# Mutational analysis of a nanobody designed against a bacterial universal stress protein

The target is a bacterial universal stress protein: MLPVKRILVPTDFSEPAKAAFQTAVELARHFSSQLLLVHAVPPVPVPYEPMISPAPSFDITSYLQELINGSKQTLETYAREHVPPGVAATTSVSAGDPAFEILRLAQELEADLIVIATHGRGGWRRFLFGSVAEKVVREAECPVLVVHAPKSKGKDQAGQV

The starting nanobody, numbered sequentially along its chain, is: QVQLVETGGGLVQTGGSLRLSCKASGRTSSIRIIGWFRQAPGKERDFVAKISWEVGVPTYADSVKGRFTISRDNASNMVYLLMNNLKPEDTAVYYCAALVPLTPRQRLPESYDYWGQGTQVTVSS

The predicted pose of the binder on its target:
């Protein structure tokens, strides 16, 4: 694994994803790695959801284009604001299933490490991993660092077991 | 339906430089990766470098890291391989290749769907 030259960091802009990003930045500073900051806009399985109601007509192509454009702007702004000077970063937004897109980009860009949060926006508390993280851990061909969002640093100070 | 044409090969002395060009034409929007491979006499085609068409991130074989640079210009459908500090062991026919469907093992020649005809690079002592 060492040296770590390319760190792929998926994000859905959630707080868990921000924690994973912060860890990735620390690693990139230490190893002089490039960050590959990526976001996947969910694929067109929107037609399998009741997104189109009986009342309004809906242009799914325009909707997806706007969502991709908005996500691109958000990701570029996030990188500009939070990637420190001296850390090289590349951003990429793609349309597709998040787990498949993360795995595809890790292969295509030859990432040396994936840094991913345990859960995203819709994380299920009773599971160890969200569905995206679980598939990435199972199928990645490079090391995966799974980051848990910090909850409390004072749990022992508060008298918890 | 992707066509690739290499140019820029030739004879150069040890320590010299060359820049190879690869022009892609046809259905270039389908390309995922452009790679450079080389084949020395009596040897199999070896991976040299690749670049993501979409993202532009390069990857190099260990034998050429620090000496070779791959770059792209998607507006002109060009990929370049700048080869510095050339050595006699770099002598080979250099091929440009396109990978269209993304597959594992992107450093293997058999993963690439379209190939140029190759350009000879000869490095003299």
């Amino acid at each position: 694994m060492l040296p770590v030259k390319r760190i792929l960091v998926p994000t859905d802009f959630s707080e868990p994803a921000k924690a994973a990003f912060q860890t990735a930045v620390e690693l990139a500073r230490h190893f002089s790695s490039q960050l590959l900051l990526v976001h996947a806009v969910p694929p067109v399985p929107v037609p399998y959801e009741p997104m189109i109601s009986p009342a309004p007509s809906f242009d799914i192509t325009s909707y997806l284009q706007e969502l991709i454009n908005g996500s691109k702007q958000t990701l570029e702004t996030y990188a500009r604001e939070h990637v420190p000077p001296g850390v090289a970063a590349t951003t990429s937004v793609s349309a597709g299933d998040p787990a498949f897109e993360i795995l595809r980009l890790a292969q295509e860009l030859e990432a040396d490490l994936i840094v991913i949060a345990t859960h995203g926006r819709g994380g299920w508390r009773r599971f160890l991993f969200g569905s995206v993280a679980e598939k990435v851990v199972r199928e990645a061909e490079c090391p995966v660092l799974v980051v848990h969002a910090p909850k409390s640093k004072g749990k022992d100070q508060a008298g918890q077991v | 339906q992707v066509q690739l044409v290499e140019t820029g090969g030739g004879l150069v002395q040890t320590g010299g430089s060359l820049r190879l060009s690869c022009k892609a034409s046809g259905r270039t929007s389908s390309i995922r990766i452009i790679g450079w491979f080389r084949q020395a006499p009596g040897k199999e085609r070896d991976f040299v470098a690749k670049i993501s068409w979409e993202v532009g991130v390069p990857t190099y074989a260990d034998s050429v890291k620090g000496r070779f640079t791959i770059s792209r210009d998607n507006a002109s459908n060009m990929v370049y391989l700048l080869m510095n500090n050339l050595k006699p062991e770099d002598t080979a026919v250099y091929y440009c290749a396109a990978l269209v469907p993304l597959t594992p093992r992107q450093r293997l020649p058999e993963s690439y769907d379209y190939w140029g005809q190759g350009t000879q690079v000869t490095v003299s002592s």

All structures and binding effects described here are computed predictions that only experiments could confirm.

1. The starting design serves as the first reference. Mutating its Ile33 to Pro in CDR1 and Lys50 to Phe in CDR2 is predicted to be strongly deleterious. In the reference, Ile33 rests against the target's helical Glu108, while Lys50 hydrogen-bonds to that residue's backbone and forms a salt bridge with target Glu110 in the nearby loop. The mutant cannot be placed reliably. Phenylalanine cannot pair with a carboxylate and proline restricts the backbone, so either could be responsible.

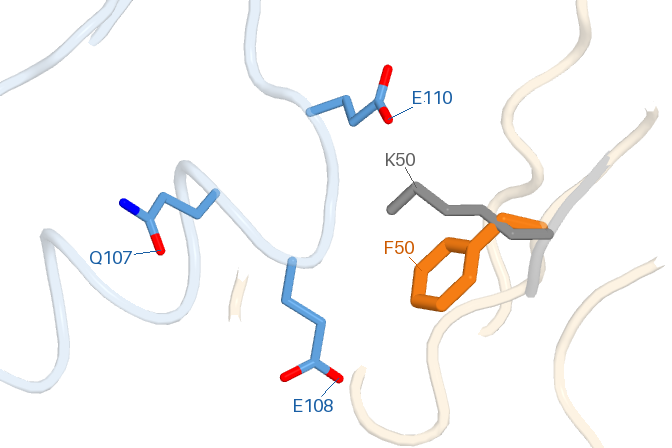
Lys50 to Phe, overlaid on the reference pose near target Gln107, Glu108 and Glu110, with the old side chain gray, the new one orange and target residues blue. Dashes in these pictures mark polar contacts in a single prediction; the text follows the consensus of the predictions, so the two can differ.

2. With Lys50 to Gly and Pro58 to Asn, both in CDR2, the nanobody is far less likely to bind, by the model. No dependable complex emerges. Pro58 meets target Arg6 through a backbone hydrogen bond, which asparagine could in principle retain. Glycine, however, has nothing to offer target Glu110, making the missing lysine a plausible cause.

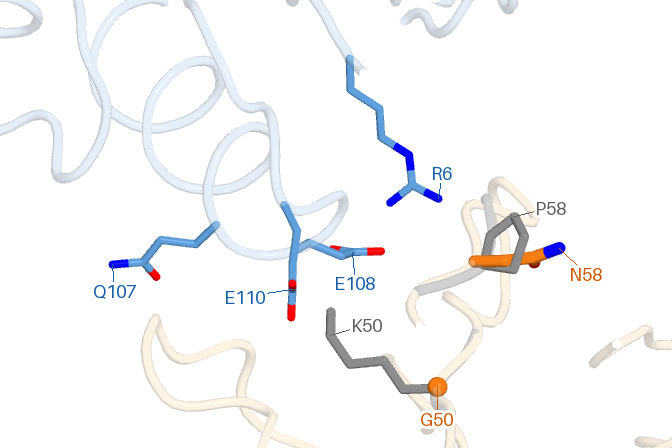
Lys50 to Gly and Pro58 to Asn, overlaid on the reference pose near target Arg6, Glu108 and Glu110.

3. Pro58 to Thr together with Thr59 to Trp, in CDR2, gives a predicted gain. Thr58 preserves the backbone hydrogen bond to Arg6 on a target strand. Trp59 gives up threonine's hydrogen bond to that arginine, but lies against target Arg6, Leu109 and Glu110 and hydrogen-bonds to the glutamate. A broad ring bearing an NH donor seems well suited to this partly nonpolar, partly charged patch. Binder Arg107 loses its salt bridge to target Glu110, and Lys50 and Ser52 lose some packing. Both mutations enter the reference.

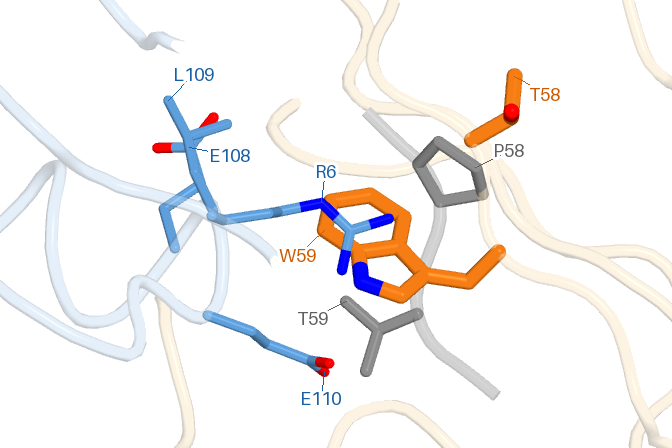
Pro58 to Thr and Thr59 to Trp beside target Arg6, Leu109 and Glu110.

4. The CDR2 pair Val55 to Tyr and Trp59 to Arg is heavily disfavored by the calculation. Val55 normally sits against target Ser92 and Leu109, where tyrosine may be too bulky. Arginine at 59 removes the indole and would bring a positive charge close to target Arg6. Both explanations are tentative, since the mutant's binding mode is unresolved.

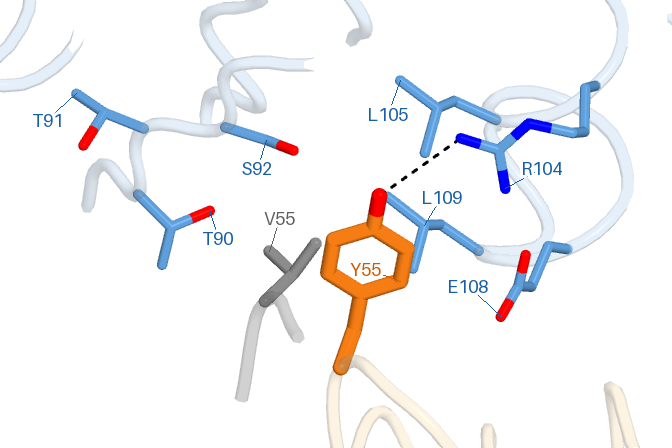
Val55 to Tyr among target Thr90, Ser92, Leu105 and Leu109.

5. A large predicted loss follows Lys50 to Asn combined with Pro104 to Tyr in CDR3. Pro104 only grazes target Gln107, whereas Lys50 supplies the salt bridge to target Glu110, which a short, neutral asparagine cannot reproduce. The model finds no trustworthy arrangement. The lost charge pair is again a suspect, although the tyrosine may contribute.

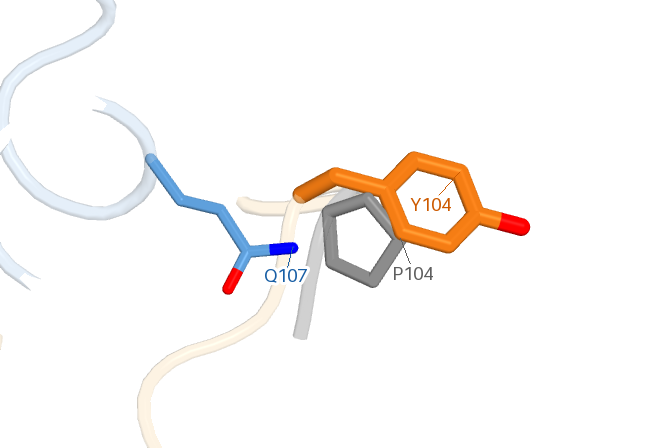
Pro104 to Tyr, overlaid on the reference pose near target Gln107.

6. The mutant carrying Trp59 to Lys and, in CDR3, Gln106 to Trp comes out far behind in the prediction. Gln106 lies at the fringe of target Gln107, Glu108 and Glu110, where an indole might not fit. Lysine could pair with Glu110 but lacks the flat surface that Trp59 lays across target Arg6 and Leu109. The resulting complex is too uncertain to interpret.

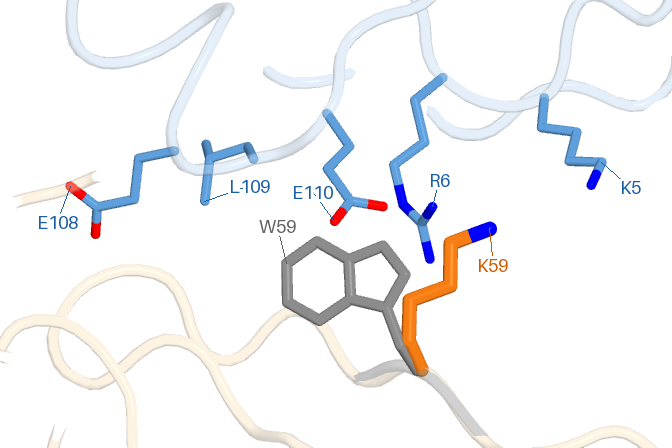
Trp59 to Lys, overlaid on the reference pose near target Arg6, Leu109 and Glu110.

7. Two adjacent CDR3 mutations, Thr103 to Arg and Pro104 to His, are predicted to be beneficial. Thr103 has no persistent partner, while the longer arginine just reaches target Gln107. Histidine exchanges proline's slight contact with that glutamine for a hydrogen bond to target Glu141. The added reach and hydrogen-bonding capacity may both help, and the pair is carried forward.

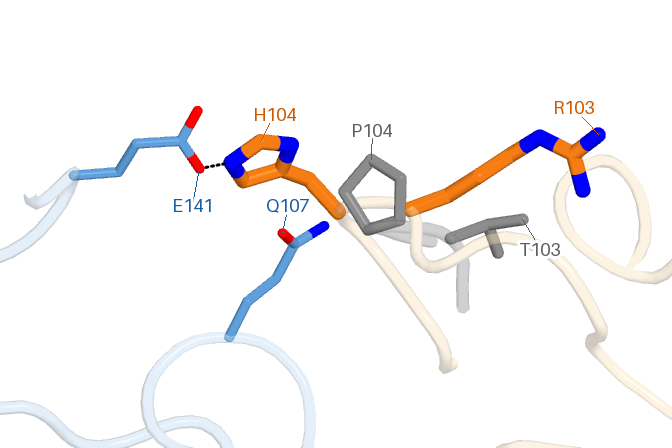
Thr103 to Arg and Pro104 to His with target Gln107 and Glu141.

8. Arg32 to Lys, Ser52 to Arg and Leu102 to Thr, one in each CDR, together produce a severe predicted loss. In the reference, Arg32 lies near the like-charged target Arg104, Ser52 skims target Glu108 and Leu109, and Leu102 covers target Arg104, Gln107 and Glu108. The mutant has no well-defined position on the target. Lysine leaves the charge repulsion in place, arginine may crowd position 52, and threonine offers less nonpolar surface than leucine.

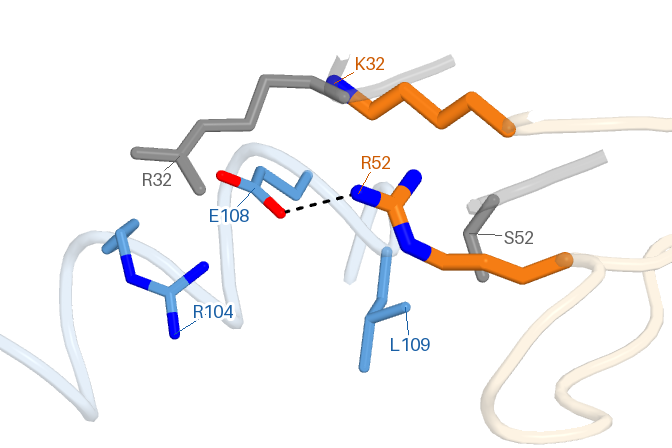
Arg32 to Lys and Ser52 to Arg near target Arg104, Glu108 and Leu109.

9. The calculation strongly disfavors Trp59 to Tyr paired with Leu102 to Asn. Tyrosine is aromatic but presents its donor differently from tryptophan, which could cost the hydrogen bond to target Glu110. Asparagine puts a polar amide where leucine lies along the target helix. With no credible complex to inspect, the two effects cannot be separated.

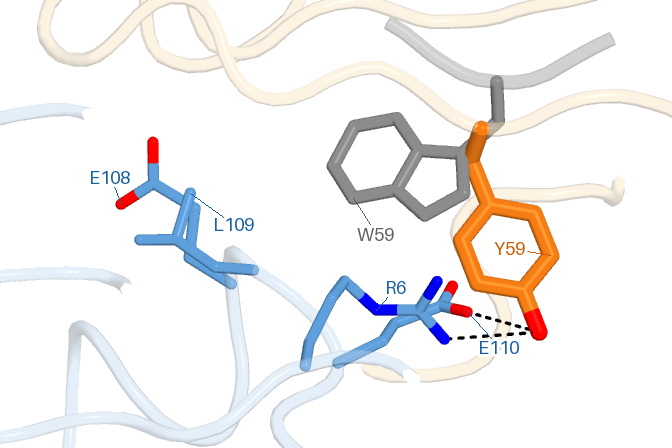
Trp59 to Tyr beside target Arg6, Leu109 and Glu110.

10. A mutant combining Ser52 to His and Trp53 to Leu in CDR2 with Leu108 to Pro in CDR3 comes out ahead in the prediction. Where serine makes only glancing contact, His52 hydrogen-bonds to target Glu108 and fits against both it and Leu109, apparently filling space while supplying a polar partner. Binder positions 53 and 108 have no lasting target contact before or after, though they may shape their loops. Target Glu108 also gains a salt bridge from Arg32 and packing from Pro101, while Leu102 withdraws from the helix. This triple mutant becomes the reference.

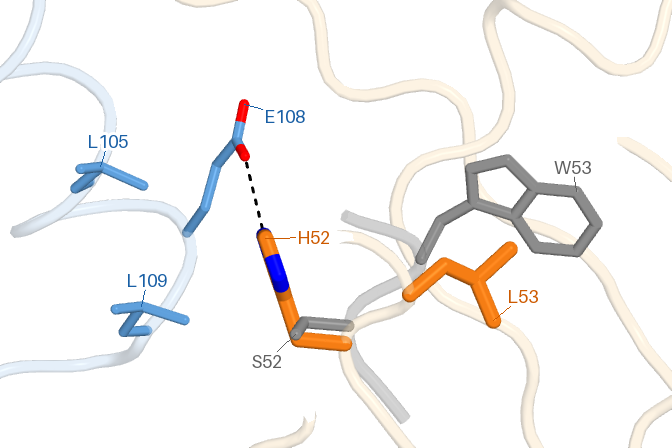
Ser52 to His and Trp53 to Leu near target Leu105, Glu108 and Leu109.

11. Ile34 to Met in CDR1 with Leu102 to Pro is predicted to be neutral. Neither residue at 34 engages the target, and Pro102 merely brushes target Gln107. Because Leu102 no longer makes a stable contact in this reference, replacing it probably costs little. Neither mutation is retained.

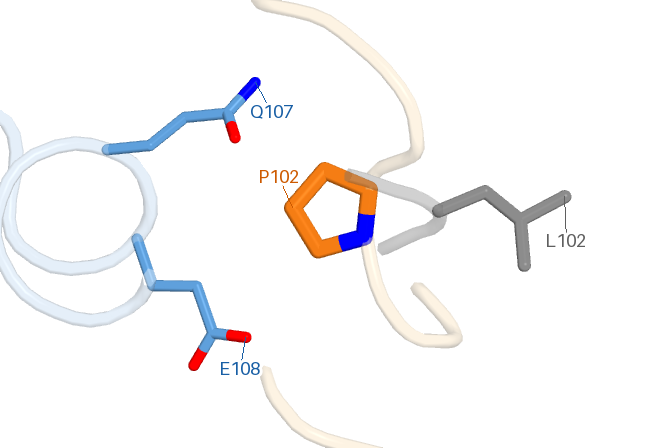
Leu102 to Pro near target Gln107 and Glu108.

12. Changing Val57 to Ala in CDR2 and Arg103 to His makes the nanobody much less likely to bind, by the model. Val57 nestles against target Arg6 and Leu109, whereas alanine is only loosely in touch with these and with Leu36 and Thr90. Arg103, which in this reference lies against target Phe100, gives way to a histidine with no regular contact. Both side chains may simply be too short.

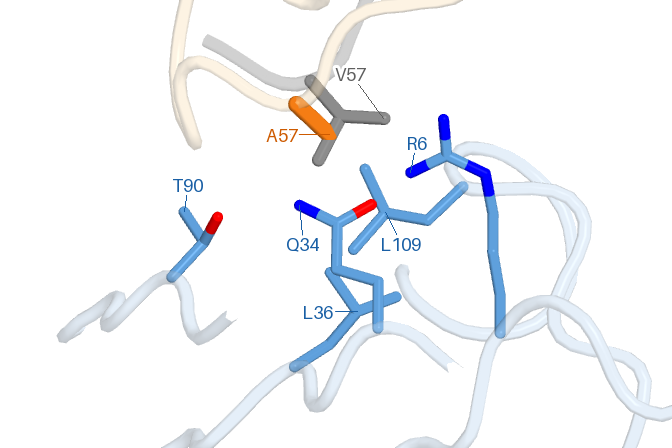
Val57 to Ala facing target Arg6, Leu36, Thr90 and Leu109.

13. Three reversions, Leu53 to Trp, Trp59 to Thr and Arg103 to Thr, are predicted to be highly deleterious. Leu53 has no direct role at the interface, but the other two changes remove the indole spanning target Arg6, Leu109 and Glu110 and the long chain reaching target Phe100. The model cannot settle on a complex. All three residues are tolerated in the starting design, so their effect may depend on the surrounding sequence.

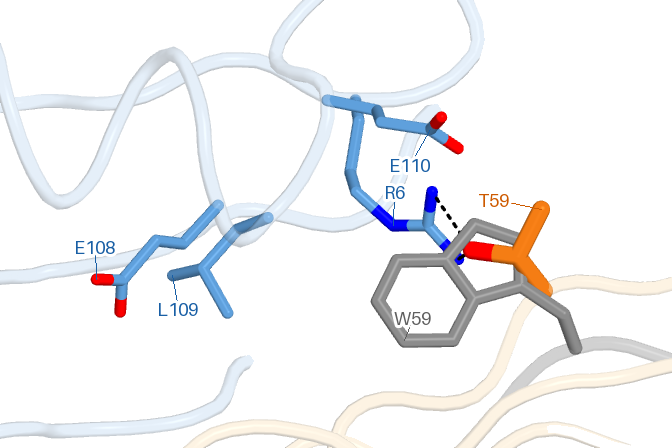
Trp59 to Thr beside target Arg6, Leu109 and Glu110.

14. Ile34 to Met, accompanied by Pro101 to Arg and Leu102 to Pro in CDR3, leaves the prediction essentially unchanged. Arg101 does not keep proline's contact with target Glu108, and despite its charge forms no salt bridge there. Pro102 takes over that packing, which may compensate, and Arg103 adds a backbone hydrogen bond to target Gln107. Met34 stays clear of the target, and the reference stands.

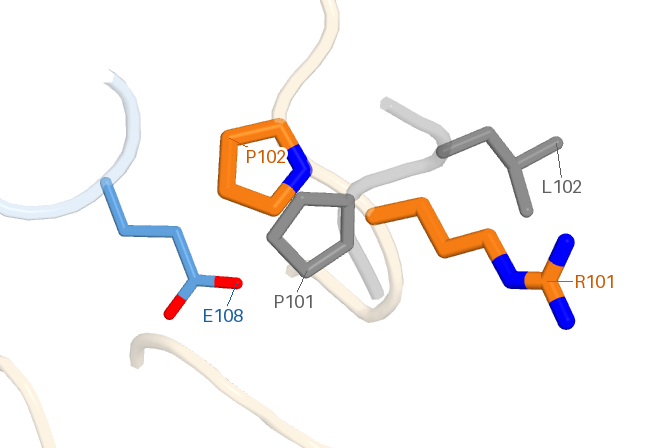
Pro101 to Arg and Leu102 to Pro near target Glu108, with the old binder overlaid on the new pose.

15. Pro101 to Arg and Leu102 to Pro on their own yield neither a predicted gain nor a loss, and are not adopted. Contact with target Glu108 again passes from position 101 to 102, suggesting that a proline at either can serve. Comparison with the preceding mutant shows that Met34 has little effect on the outcome.

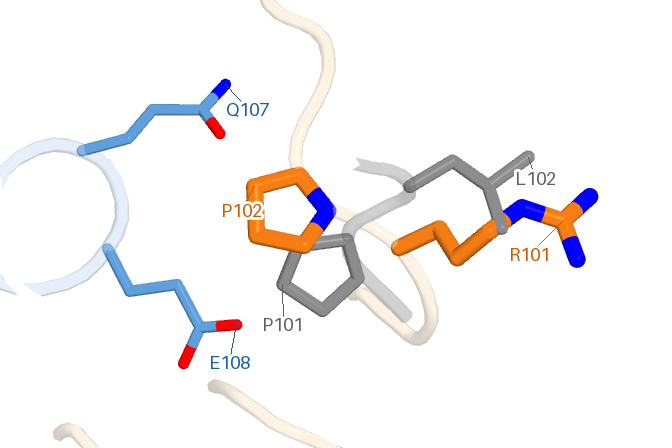
Pro101 to Arg and Leu102 to Pro near target Gln107 and Glu108, with the old binder overlaid on the new pose.

16. The combination of Ile34 to Met, Leu102 to Pro and the binder's own Glu110 to Ser in CDR3 comes out level in the prediction. Pro102 lightly meets target Gln107, binder positions 34 and 110 remain without firm contacts, and binder Arg105 comes to rest on target Glu141. Set beside mutant 11, this indicates that the binder's negative charge at 110 matters little. The reference is kept.

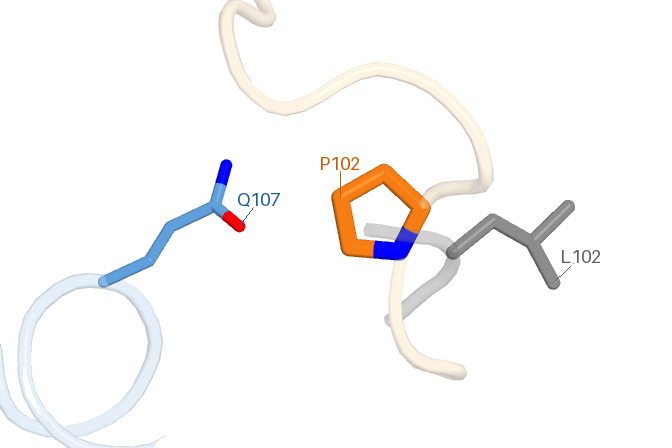
Leu102 to Pro near target Gln107.

17. Trp59 to Tyr with Arg103 to Tyr incurs a large predicted loss. Tyr59 still covers target Arg6, Leu109 and Glu110, but hydrogen-bonds to the Leu109 backbone instead of Glu110. Its neighbors Val57 and Thr58 lose their packing and hydrogen bond, respectively, with target Arg6. Tyr103 makes only marginal contact with target Phe100 and Arg104. An aromatic ring alone may therefore be insufficient at 59, although the change at 103 could share the blame.

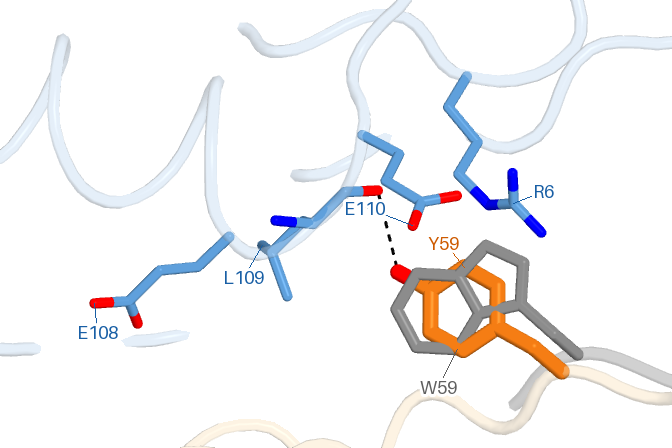
Trp59 to Tyr beside target Arg6, Leu109 and Glu110.

18. Val57 to Ile, Pro101 to Ile and Arg103 to Lys are together predicted to be neutral. Ile57 keeps target Leu109 and trades Arg6 for the strand residues Leu36 and Thr90. Ile101 lets go of target Glu108, and Lys103 leaves target Phe100 for a faint contact with Gln107. Possibly offsetting this, Leu102 settles against target Glu108 and forms a backbone hydrogen bond with Gln107, while binder Arg105 hydrogen-bonds to the backbone of target Glu110. The reference is unchanged.

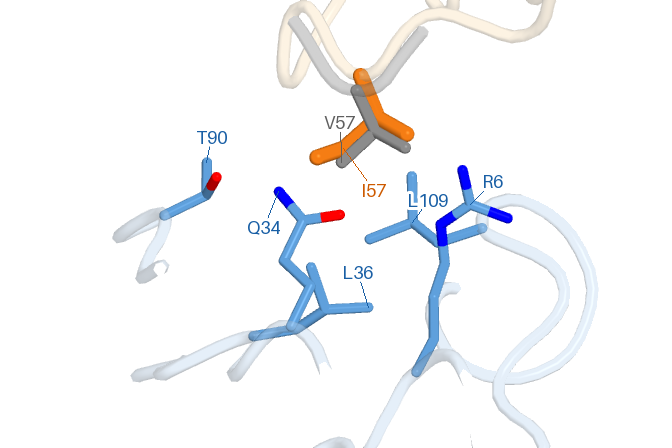
Val57 to Ile facing target Arg6, Leu36, Thr90 and Leu109.

The best design overall is mutant 10, which comes out far ahead of the start in the prediction and has a confidently modelled interface. It carries Ser52 to His, Trp53 to Leu, Pro58 to Thr, Thr59 to Trp, Thr103 to Arg, Pro104 to His and Leu108 to Pro.

Its sequence is: QVQLVETGGGLVQTGGSLRLSCKASGRTSSIRIIGWFRQAPGKERDFVAKIHLEVGVTWYADSVKGRFTISRDNASNMVYLLMNNLKPEDTAVYYCAALVPLRHRQRPPESYDYWGQGTQVTVSS

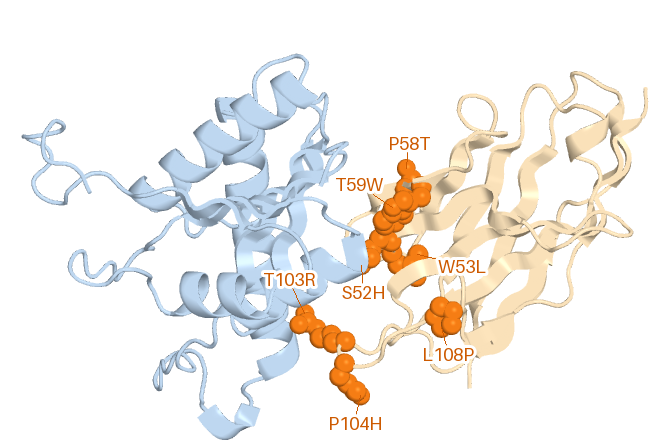
The final complex, with the target pale blue, the binder pale orange and side chains that differ from the start as orange spheres.

The predictions favor a binder that uses mainly CDR2 to grip the target's Glu108, Leu109 and Glu110 and the neighboring Arg6. Target Glu110 is best served by the positive charge of Lys50 and the hydrogen bond of Trp59, whose ring also covers Arg6 and Leu109. Target Glu108 takes a hydrogen bond from His52, a salt bridge from Arg32 and nonpolar contact from position 101 or 102. Around target Leu109, the calculation prefers medium-sized branched side chains, valine at 55 and valine or isoleucine at 57. The backbone at 58 holds target Arg6, and binder Glu54 pairs with target Arg104. At 103, a long basic residue is favored, with arginine reaching target Phe100 and lysine tolerated. His104's bond to target Glu141 does not persist in the final complex, while binder positions 34 and 110 appear permissive.

The changes to avoid, by the model, are replacing Lys50 or Trp59, putting a bulky residue at 55 or a very small one at 57, introducing arginine at 52, and placing a ring at 103. Small polar residues at 102 also fare badly when that position lies on the target helix. Each of these occurs only alongside other mutations, so the warnings are inferences, strongest for positions 50 and 59, where every mutant lacking the lysine or giving up the tryptophan shows a large predicted loss.